# Substitutions in a minibinder against an immunity 53 family protein

The target was an immunity 53 family protein from Alteromonadales.

Target sequence: MSNIVEIQEWFLSQCDEDWEHSYGIKIETLDNPGWRIEIDLSETLLENAVFEPVQLDYESDNNWLTCFVEDNKFKCACGPTMLDKGFELFLKWSKGI

Starting binder sequence: PRLTDDPRVFRFREGGLLWSVLIEKRNEDAYDVYIVVDGRVYSAVLTPDEAQALADVLYELSQ

Computed backbone of the complex, before any changes:
Amino acid sequence: MSNIVEIQEWFLSQCDEDWEHSYGIKIETLDNPGWRIEIDLSETLLENAVFEPVQLDYESDNNWLTCFVEDNKFKCACGPTMLDKGFELFLKWSKGI
Amino acid sequence: PRLTDDPRVFRFREGGLLWSVLIEKRNEDAYDVYIVVDGRVYSAVLTPDEAQALADVLYELSQ
Repeated sequence: MSNIVEIQEWFLSQCDEDWEHSYGIKIETLDNPGWRIEIDLSETLLENAVFEPVQLDYESDNNWLTCFVEDNKFKCACGPTMLDKGFELFLKWSKGI
Repeated sequence: PRLTDDPRVFRFREGGLLWSVLIEKRNEDAYDVYIVVDGRVYSAVLTPDEAQALADVLYELSQ
């Protein structure tokens, strides 16, 4: 199963006619260039889970990633080719708690 | 210098470590600053006036 399908399933699992009206997932481009993923963790099973920050830098403007949890959000910023890696890191974390 | 709404990530190496600095506009009253280094996250919230003052100083010093 692809990571994007699993992200969709995780999002659907949070939808209870309340959460999705206040919280959600944002995916947008960065001017670096790159991607930003922001996933609200408030009132989810991940709200108080520990995430060890991840920094990957392959010495390329295309292949870098920084992921961390702050302000009740999973935050990932990455190069243009690393969006799927950002999803993978979130999904592995979400399954391992 | 004019503040922008566009988020950007600055990456650099210092002291043998990779540093990531993320600056994001939270809303009309706040900017979030995150520094990720050595497995740690440091954060601050700046008002628009504080963000502008910082931008002005950095611009002037870079001349």

All structures and binding effects were predicted from modelled interfaces, not measured.

## 1. Leu18Met, Ser20Thr

In the binder's second strand, Leu18 packed on target Asp57 and hydrogen-bonded to the Gln55 backbone, while Ser20 hydrogen-bonded to target Gln55 and Thr66. Given both changes, the variant was expected to surpass the starting design in binding, and it became the reference. These contacts persisted, and binder Pro7 and Val9 gained packing on target Glu28 and Leu30, respectively, suggesting a closer fit nearby.

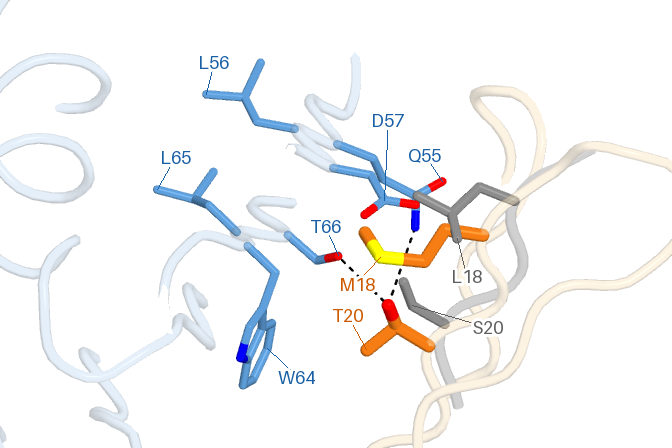
Leu18Met and Ser20Thr near target Gln55, Asp57 and Thr66, with old side chains gray, new ones orange and target residues blue. Only one of the repeated predictions is pictured each time, with dashes for its possible hydrogen bonds; the text goes by what most predictions agree on, which may be fewer bonds.

## 2. Asp6Lys, Asn27Ser

Neither binder Asp6, in a loop, nor Asn27, in the second strand, held a steady target contact. The variant looked like a worse binder than the reference in the model. Lys6 gained a hydrogen bond to target Thr29 and a salt bridge with Asp31, while Ser27 remained unengaged, leaving the decline unexplained.

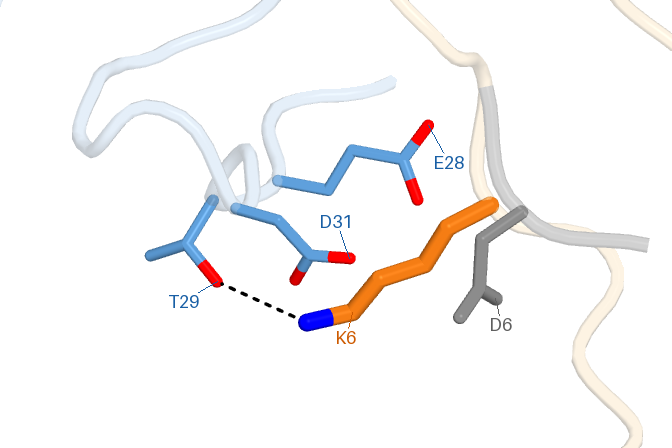
Asp6Lys beside target Glu28, Thr29 and Asp31.

## 3. Thr20Asn, Arg26Tyr

Binder Thr20 hydrogen-bonded to target Gln55 and Thr66, and Arg26, on the same strand, formed a salt bridge with target Asp71. Per the model, the changes probably enhanced recognition, and both were carried forward. Asn20 kept the hydrogen bonds, but Tyr26 made no steady contact. New contacts from binder Val9 to target Ala77 and binder Arg11 to target Asp57 may have compensated.

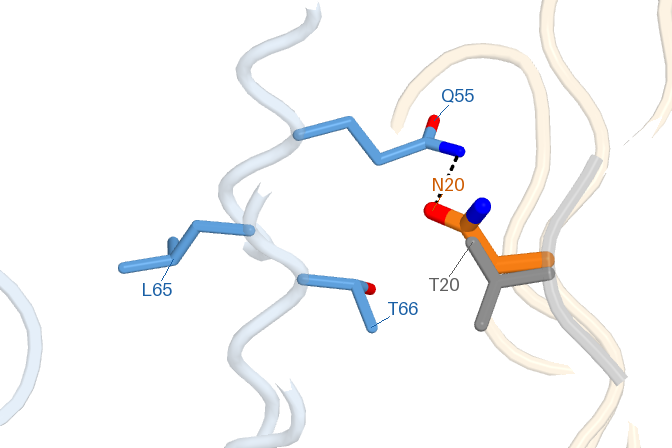
Thr20Asn beside target Gln55 and Thr66.

## 4. Asp6Lys, Met18Leu, Asn20Thr

Binder Asp6 now lay near the like-charged target Glu28, while Met18 contacted target Gln55 and Asp57, and Asn20 target Gln55 and Thr66. This form was predicted to perform far worse than the reference. Lys6 packed on target Asp31, and Leu18 and Thr20 kept their predecessors' contacts. Binder Val9 lost packing on target Leu30 and Ala77, although other contacts formed and the cause was unclear.

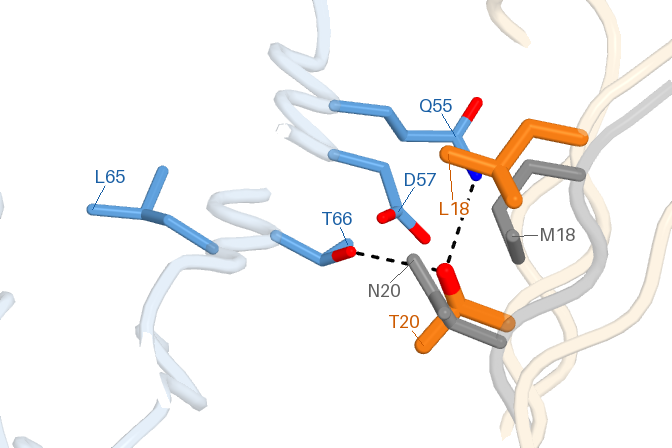
Asn20Thr and Met18Leu near target Gln55, Asp57 and Thr66.

## 5. Pro7Gln, Tyr34His

The binder's loop residue Pro7 packed on target Glu28, Leu30 and Arg36. Its third-strand Tyr34 lay against target Phe68, Glu70 and Lys75 and hydrogen-bonded to Asp71. The variant was expected to fall far short of the reference. No reliable binding arrangement emerged, possibly because proline's rigidity, tyrosine's broad ring or both were needed.

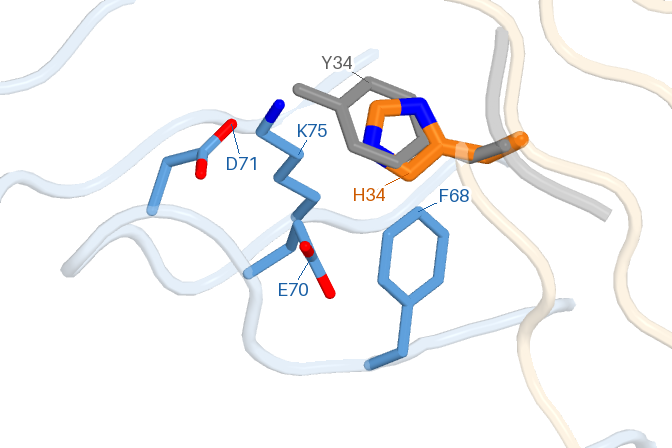
Tyr34His with target Phe68, Glu70, Asp71 and Lys75.

## 6. Asp6Lys, Met18Leu

Binder Asp6 neighboured target Glu28, and Met18 contacted target Gln55 and Asp57. The modelled variant looked like a much worse binder than the reference. Lys6 again packed on target Asp31, Leu18 preserved the methionine's contacts, and binder Val9 lost the same packing as in variant 4. That variant's decline therefore did not seem to require Asn20Thr.

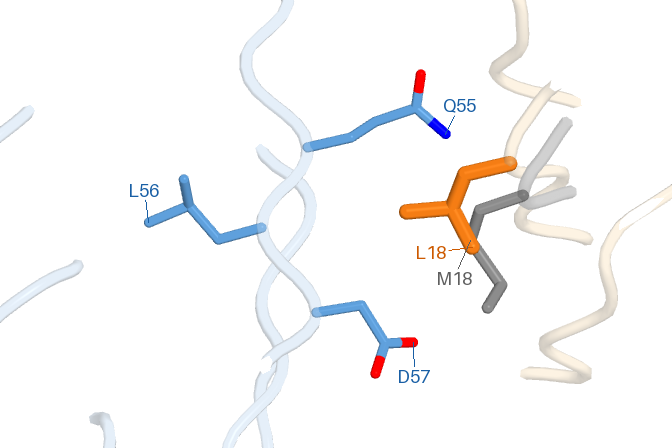
Met18Leu beside target Gln55 and Asp57.

## 7. Pro7Val, Asp38Thr

Binder Pro7 rested on target Glu28, Leu30 and Arg36, while Asp38, in another loop, only grazed target Gln55. Per the model, the changes probably impaired recognition. Val7 retained only Arg36. Target Gln55 gained backbone hydrogen bonds with binder Thr38 and Gly39 but lost its bond to Asn20, an exchange that apparently did not offset the reduced packing.

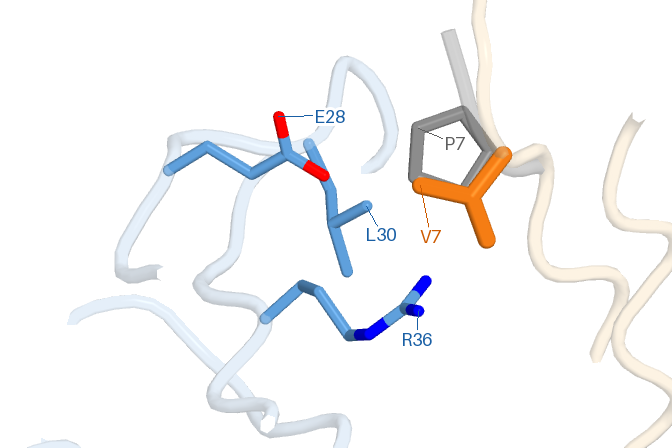
Pro7Val near target Glu28, Leu30 and Arg36.

## 8. Glu24Arg, Gly39Trp

The binder's second-strand Glu24 formed salt bridges with target Arg36 and Lys75, close to Glu38. Its loop residue Gly39 lightly touched target Pro53 and Gln55. This form was predicted to perform far worse than the reference and could not be placed with confidence. Arginine may have been repelled by the basic residues, or tryptophan may have crowded the loop.

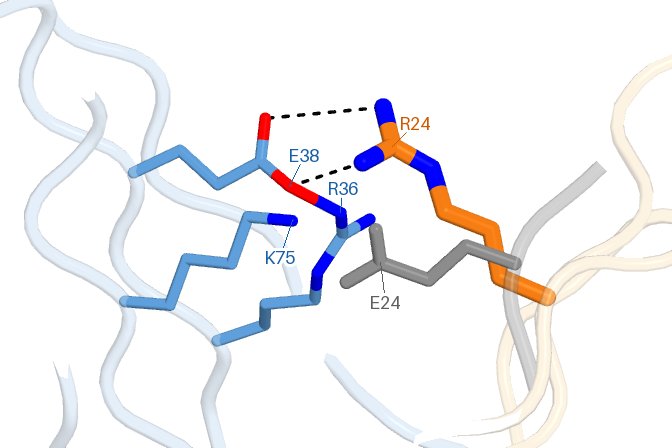
Glu24Arg with target Arg36, Glu38 and Lys75.

## 9. Met18Leu, Asn20Thr, Asn27Ser

Binder Met18 and Asn20 engaged target Gln55, Asp57 and Thr66, whereas Asn27 had no steady partner. The variant was expected to bind much less well than the reference. Contacts at these positions were unchanged and gave no explanation. Met18Leu was shared with variants 4 and 6, but never appeared alone.

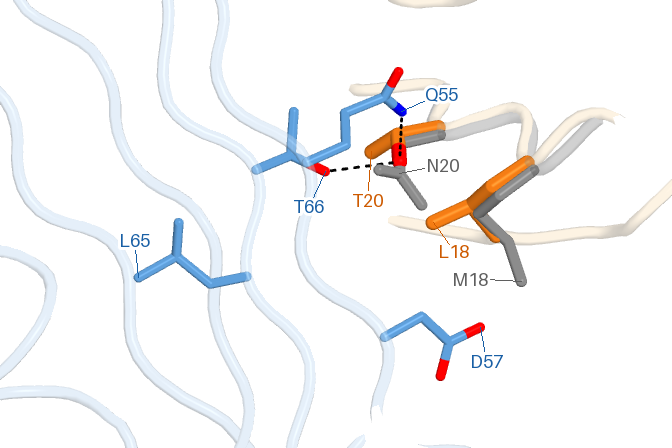
Asn20Thr and Met18Leu beside target Gln55, Asp57 and Thr66.

## 10. Val9His, Arg11Tyr, Asn20Leu

In the binder's first strand, Val9 packed on target Leu30, Trp64 and Ala77, and Arg11 formed salt bridges with target Asp57 and Asp61. Binder Asn20 hydrogen-bonded to target Gln55 and Thr66. The variant looked like a far worse binder in the prediction. His9 exchanged target Trp64 for Arg36, Tyr11 kept only its packing on Trp64, and Leu20 packed without hydrogen bonding. The missing polar interactions plausibly contributed.

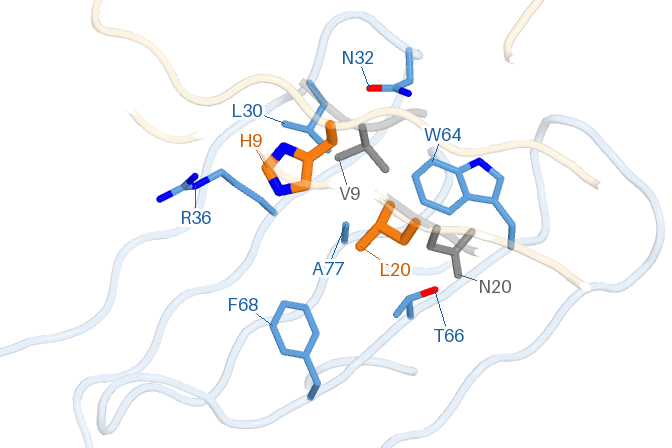
Val9His and Asn20Leu near target Leu30, Arg36, Trp64, Thr66 and Ala77.

## 11. Val36Gly, Ser43Thr

The binder's third-strand Val36 packed on target Gln55 and Phe68, with a backbone hydrogen bond to Gln55. Its fourth-strand Ser43 only brushed target Glu70. Per the model, the changes probably impaired recognition severely. No dependable complex was obtained; glycine may have removed hydrophobic packing and loosened the strand, although its effect was not isolated.

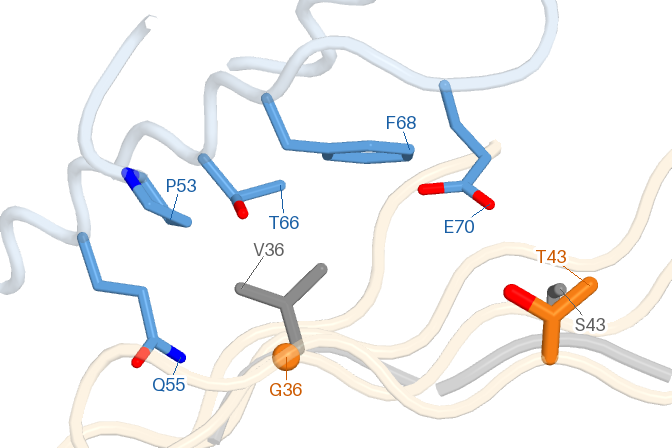
Val36Gly and Ser43Thr overlaid on the reference pose, near target Gln55, Phe68 and Glu70.

## 12. Asp6Lys, Asn20Thr, Leu58Val

Binder Asp6 sat near target Glu28, Asn20 hydrogen-bonded to target Gln55 and Thr66, and the helical Leu58 made no steady target contact. This form was predicted to perform better than the reference and replaced it. Lys6 hydrogen-bonded to target Thr29 and packed on Asp31, which gained a backbone hydrogen bond with binder Pro7. Thr20 kept the existing bonds, and Val58 remained unengaged.

Lysine should suit this acidic patch, yet it also appeared in variants 2, 4 and 6, so any benefit seemed context-dependent. Binder Val9 lost the same packing as in variants 4 and 6, so that loss alone could not explain their decline.

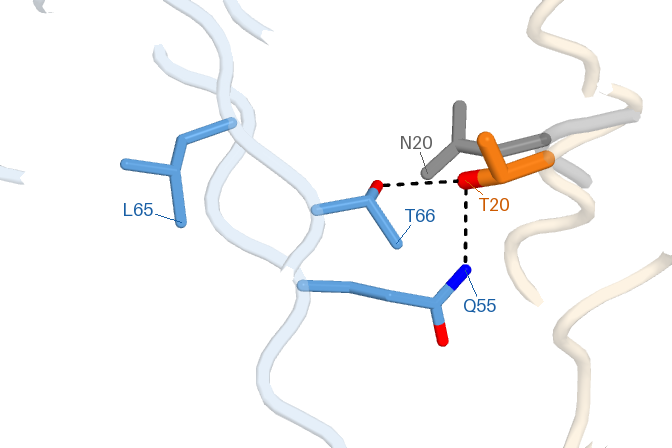
Asn20Thr beside target Gln55 and Thr66.

## 13. Val9Gln, Val37Leu

Binder Val9 packed on target Trp64 and hydrogen-bonded to the Asn32 backbone, while third-strand Val37 made marginal contact with target Gln55. The variant was expected to fall well short of the reference. Gln9 added a hydrogen bond to target Thr66, and Leu37 had no steady partner. Salt bridges from binder Arg8 to target Asp31 and binder Arg11 to target Asp61 disappeared, suggesting a disturbed first strand.

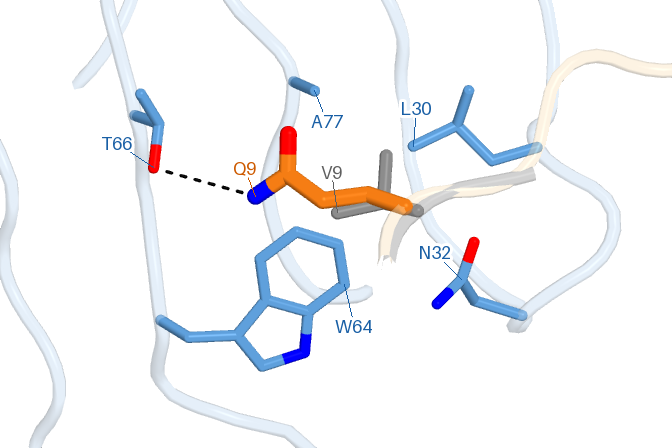
Val9Gln near target Asn32, Trp64 and Thr66.

## 14. Lys6Tyr, Glu24Ala, Val37Tyr

Binder Lys6 contacted target Thr29 and Asp31, Glu24 paired with target Arg36, and Val37 grazed target Gln55. The modelled variant looked like a much worse binder than the reference. It docked differently, with Ala24 on target Asn32 and neither tyrosine steadily engaged. Removing two charged side chains may have released the original arrangement.

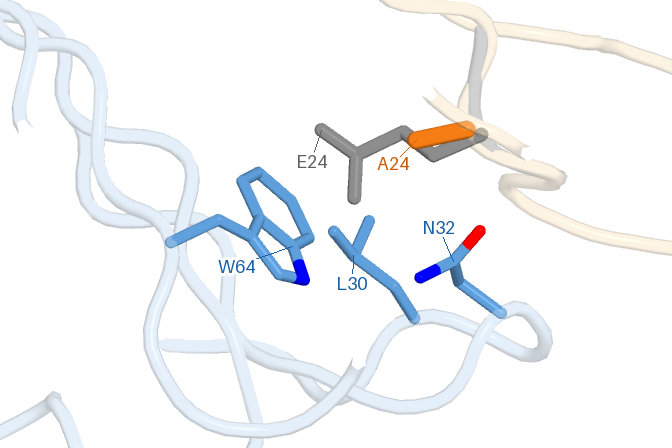
Glu24Ala near target Leu30, Asn32 and Trp64, with the reference binder overlaid on the variant's pose.

## 15. Met18Leu, Glu60Val

Binder Met18 contacted target Gln55 and Asp57, whereas the helical Glu60 had no steady partner. Per the model, the changes probably left recognition intact, and the reference was retained. Leu18 reproduced the contacts and Val60 added none. Leucine thus appeared tolerable here, which argued against blaming it alone for variants 4, 6 and 9.

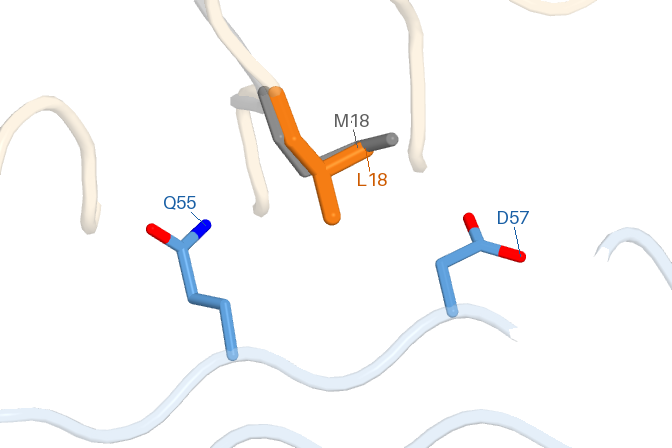
Met18Leu beside target Gln55 and Asp57.

## 16. Val9Ile, Glu24Asn, Val41Ile

Binder Val9 rested on target Trp64, Glu24 formed a salt bridge with target Arg36, and fourth-strand Val41 packed on target Phe68 and Glu70. This form was predicted to perform far worse than the reference. Ile9 and Ile41 additionally reached target Ala77 and Pro53, respectively. However, neutral Asn24 scarcely met target Arg36, and binder Arg8 lost target Asp31. The lost salt bridges probably outweighed the extra packing.

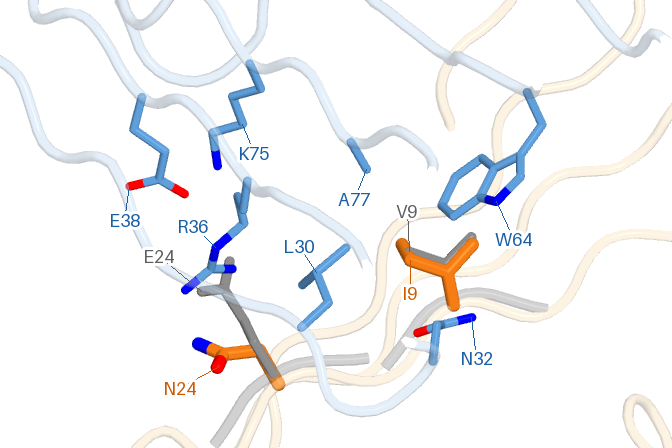
Val9Ile and Glu24Asn near target Arg36, Trp64, Lys75 and Ala77.

## 17. Met18Lys, Glu24Asp, Arg40Phe

Binder Met18 contacted target Gln55 and Asp57, Glu24 paired with target Arg36, and fourth-strand Arg40 brushed target Pro53. The variant was expected to roughly equal the reference in binding and was not carried forward. Lys18 kept only the backbone hydrogen bond to target Gln55, and Phe40 made no steady contact. Asp24 preserved the salt bridge, suggesting that charge mattered more than length there.

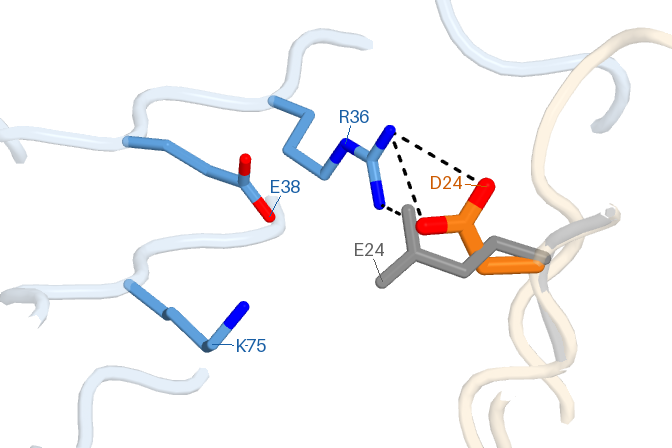
Glu24Asp near target Arg36, Glu38 and Lys75.

## Final design and target preferences

Variant 12 was the best design, with a confidently modelled interface and far better predicted binding than the start. It carried Asp6Lys, Leu18Met, Ser20Thr, Arg26Tyr and Leu58Val.

Final binder sequence: PRLTDKPRVFRFREGGLMWTVLIEKYNEDAYDVYIVVDGRVYSAVLTPDEAQALADVVYELSQ

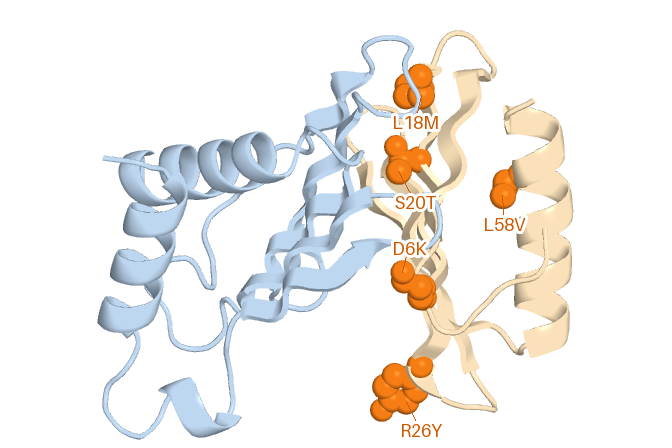
The final complex, with the target pale blue, the binder pale orange and side chains differing from the start as orange spheres.

Because changes always came in groups, individual preferences remained inferences. The predictions favored a binder sheet with compact hydrophobic side chains and matched charges. Binder Pro7 covered target Glu28 and Leu30, Val9 met target Trp64, and Tyr34, Val36 and Val41 surrounded target Phe68. Binder Arg8 paired with target Asp31, and Arg11 with target Asp57 and Asp61. Position 24 suited an acidic residue facing target Arg36, and position 20 a small polar one, threonine or asparagine, bonding to target Gln55 and Thr66. Lys6 and Met18 were favored only in some backgrounds.

The predictions argued against neutralizing or reversing the charge at binder position 24, enlarging Val9, or replacing Pro7, Arg11, Tyr34 or Val36. Added contacts did not reliably improve predicted binding, particularly when existing salt bridges were lost.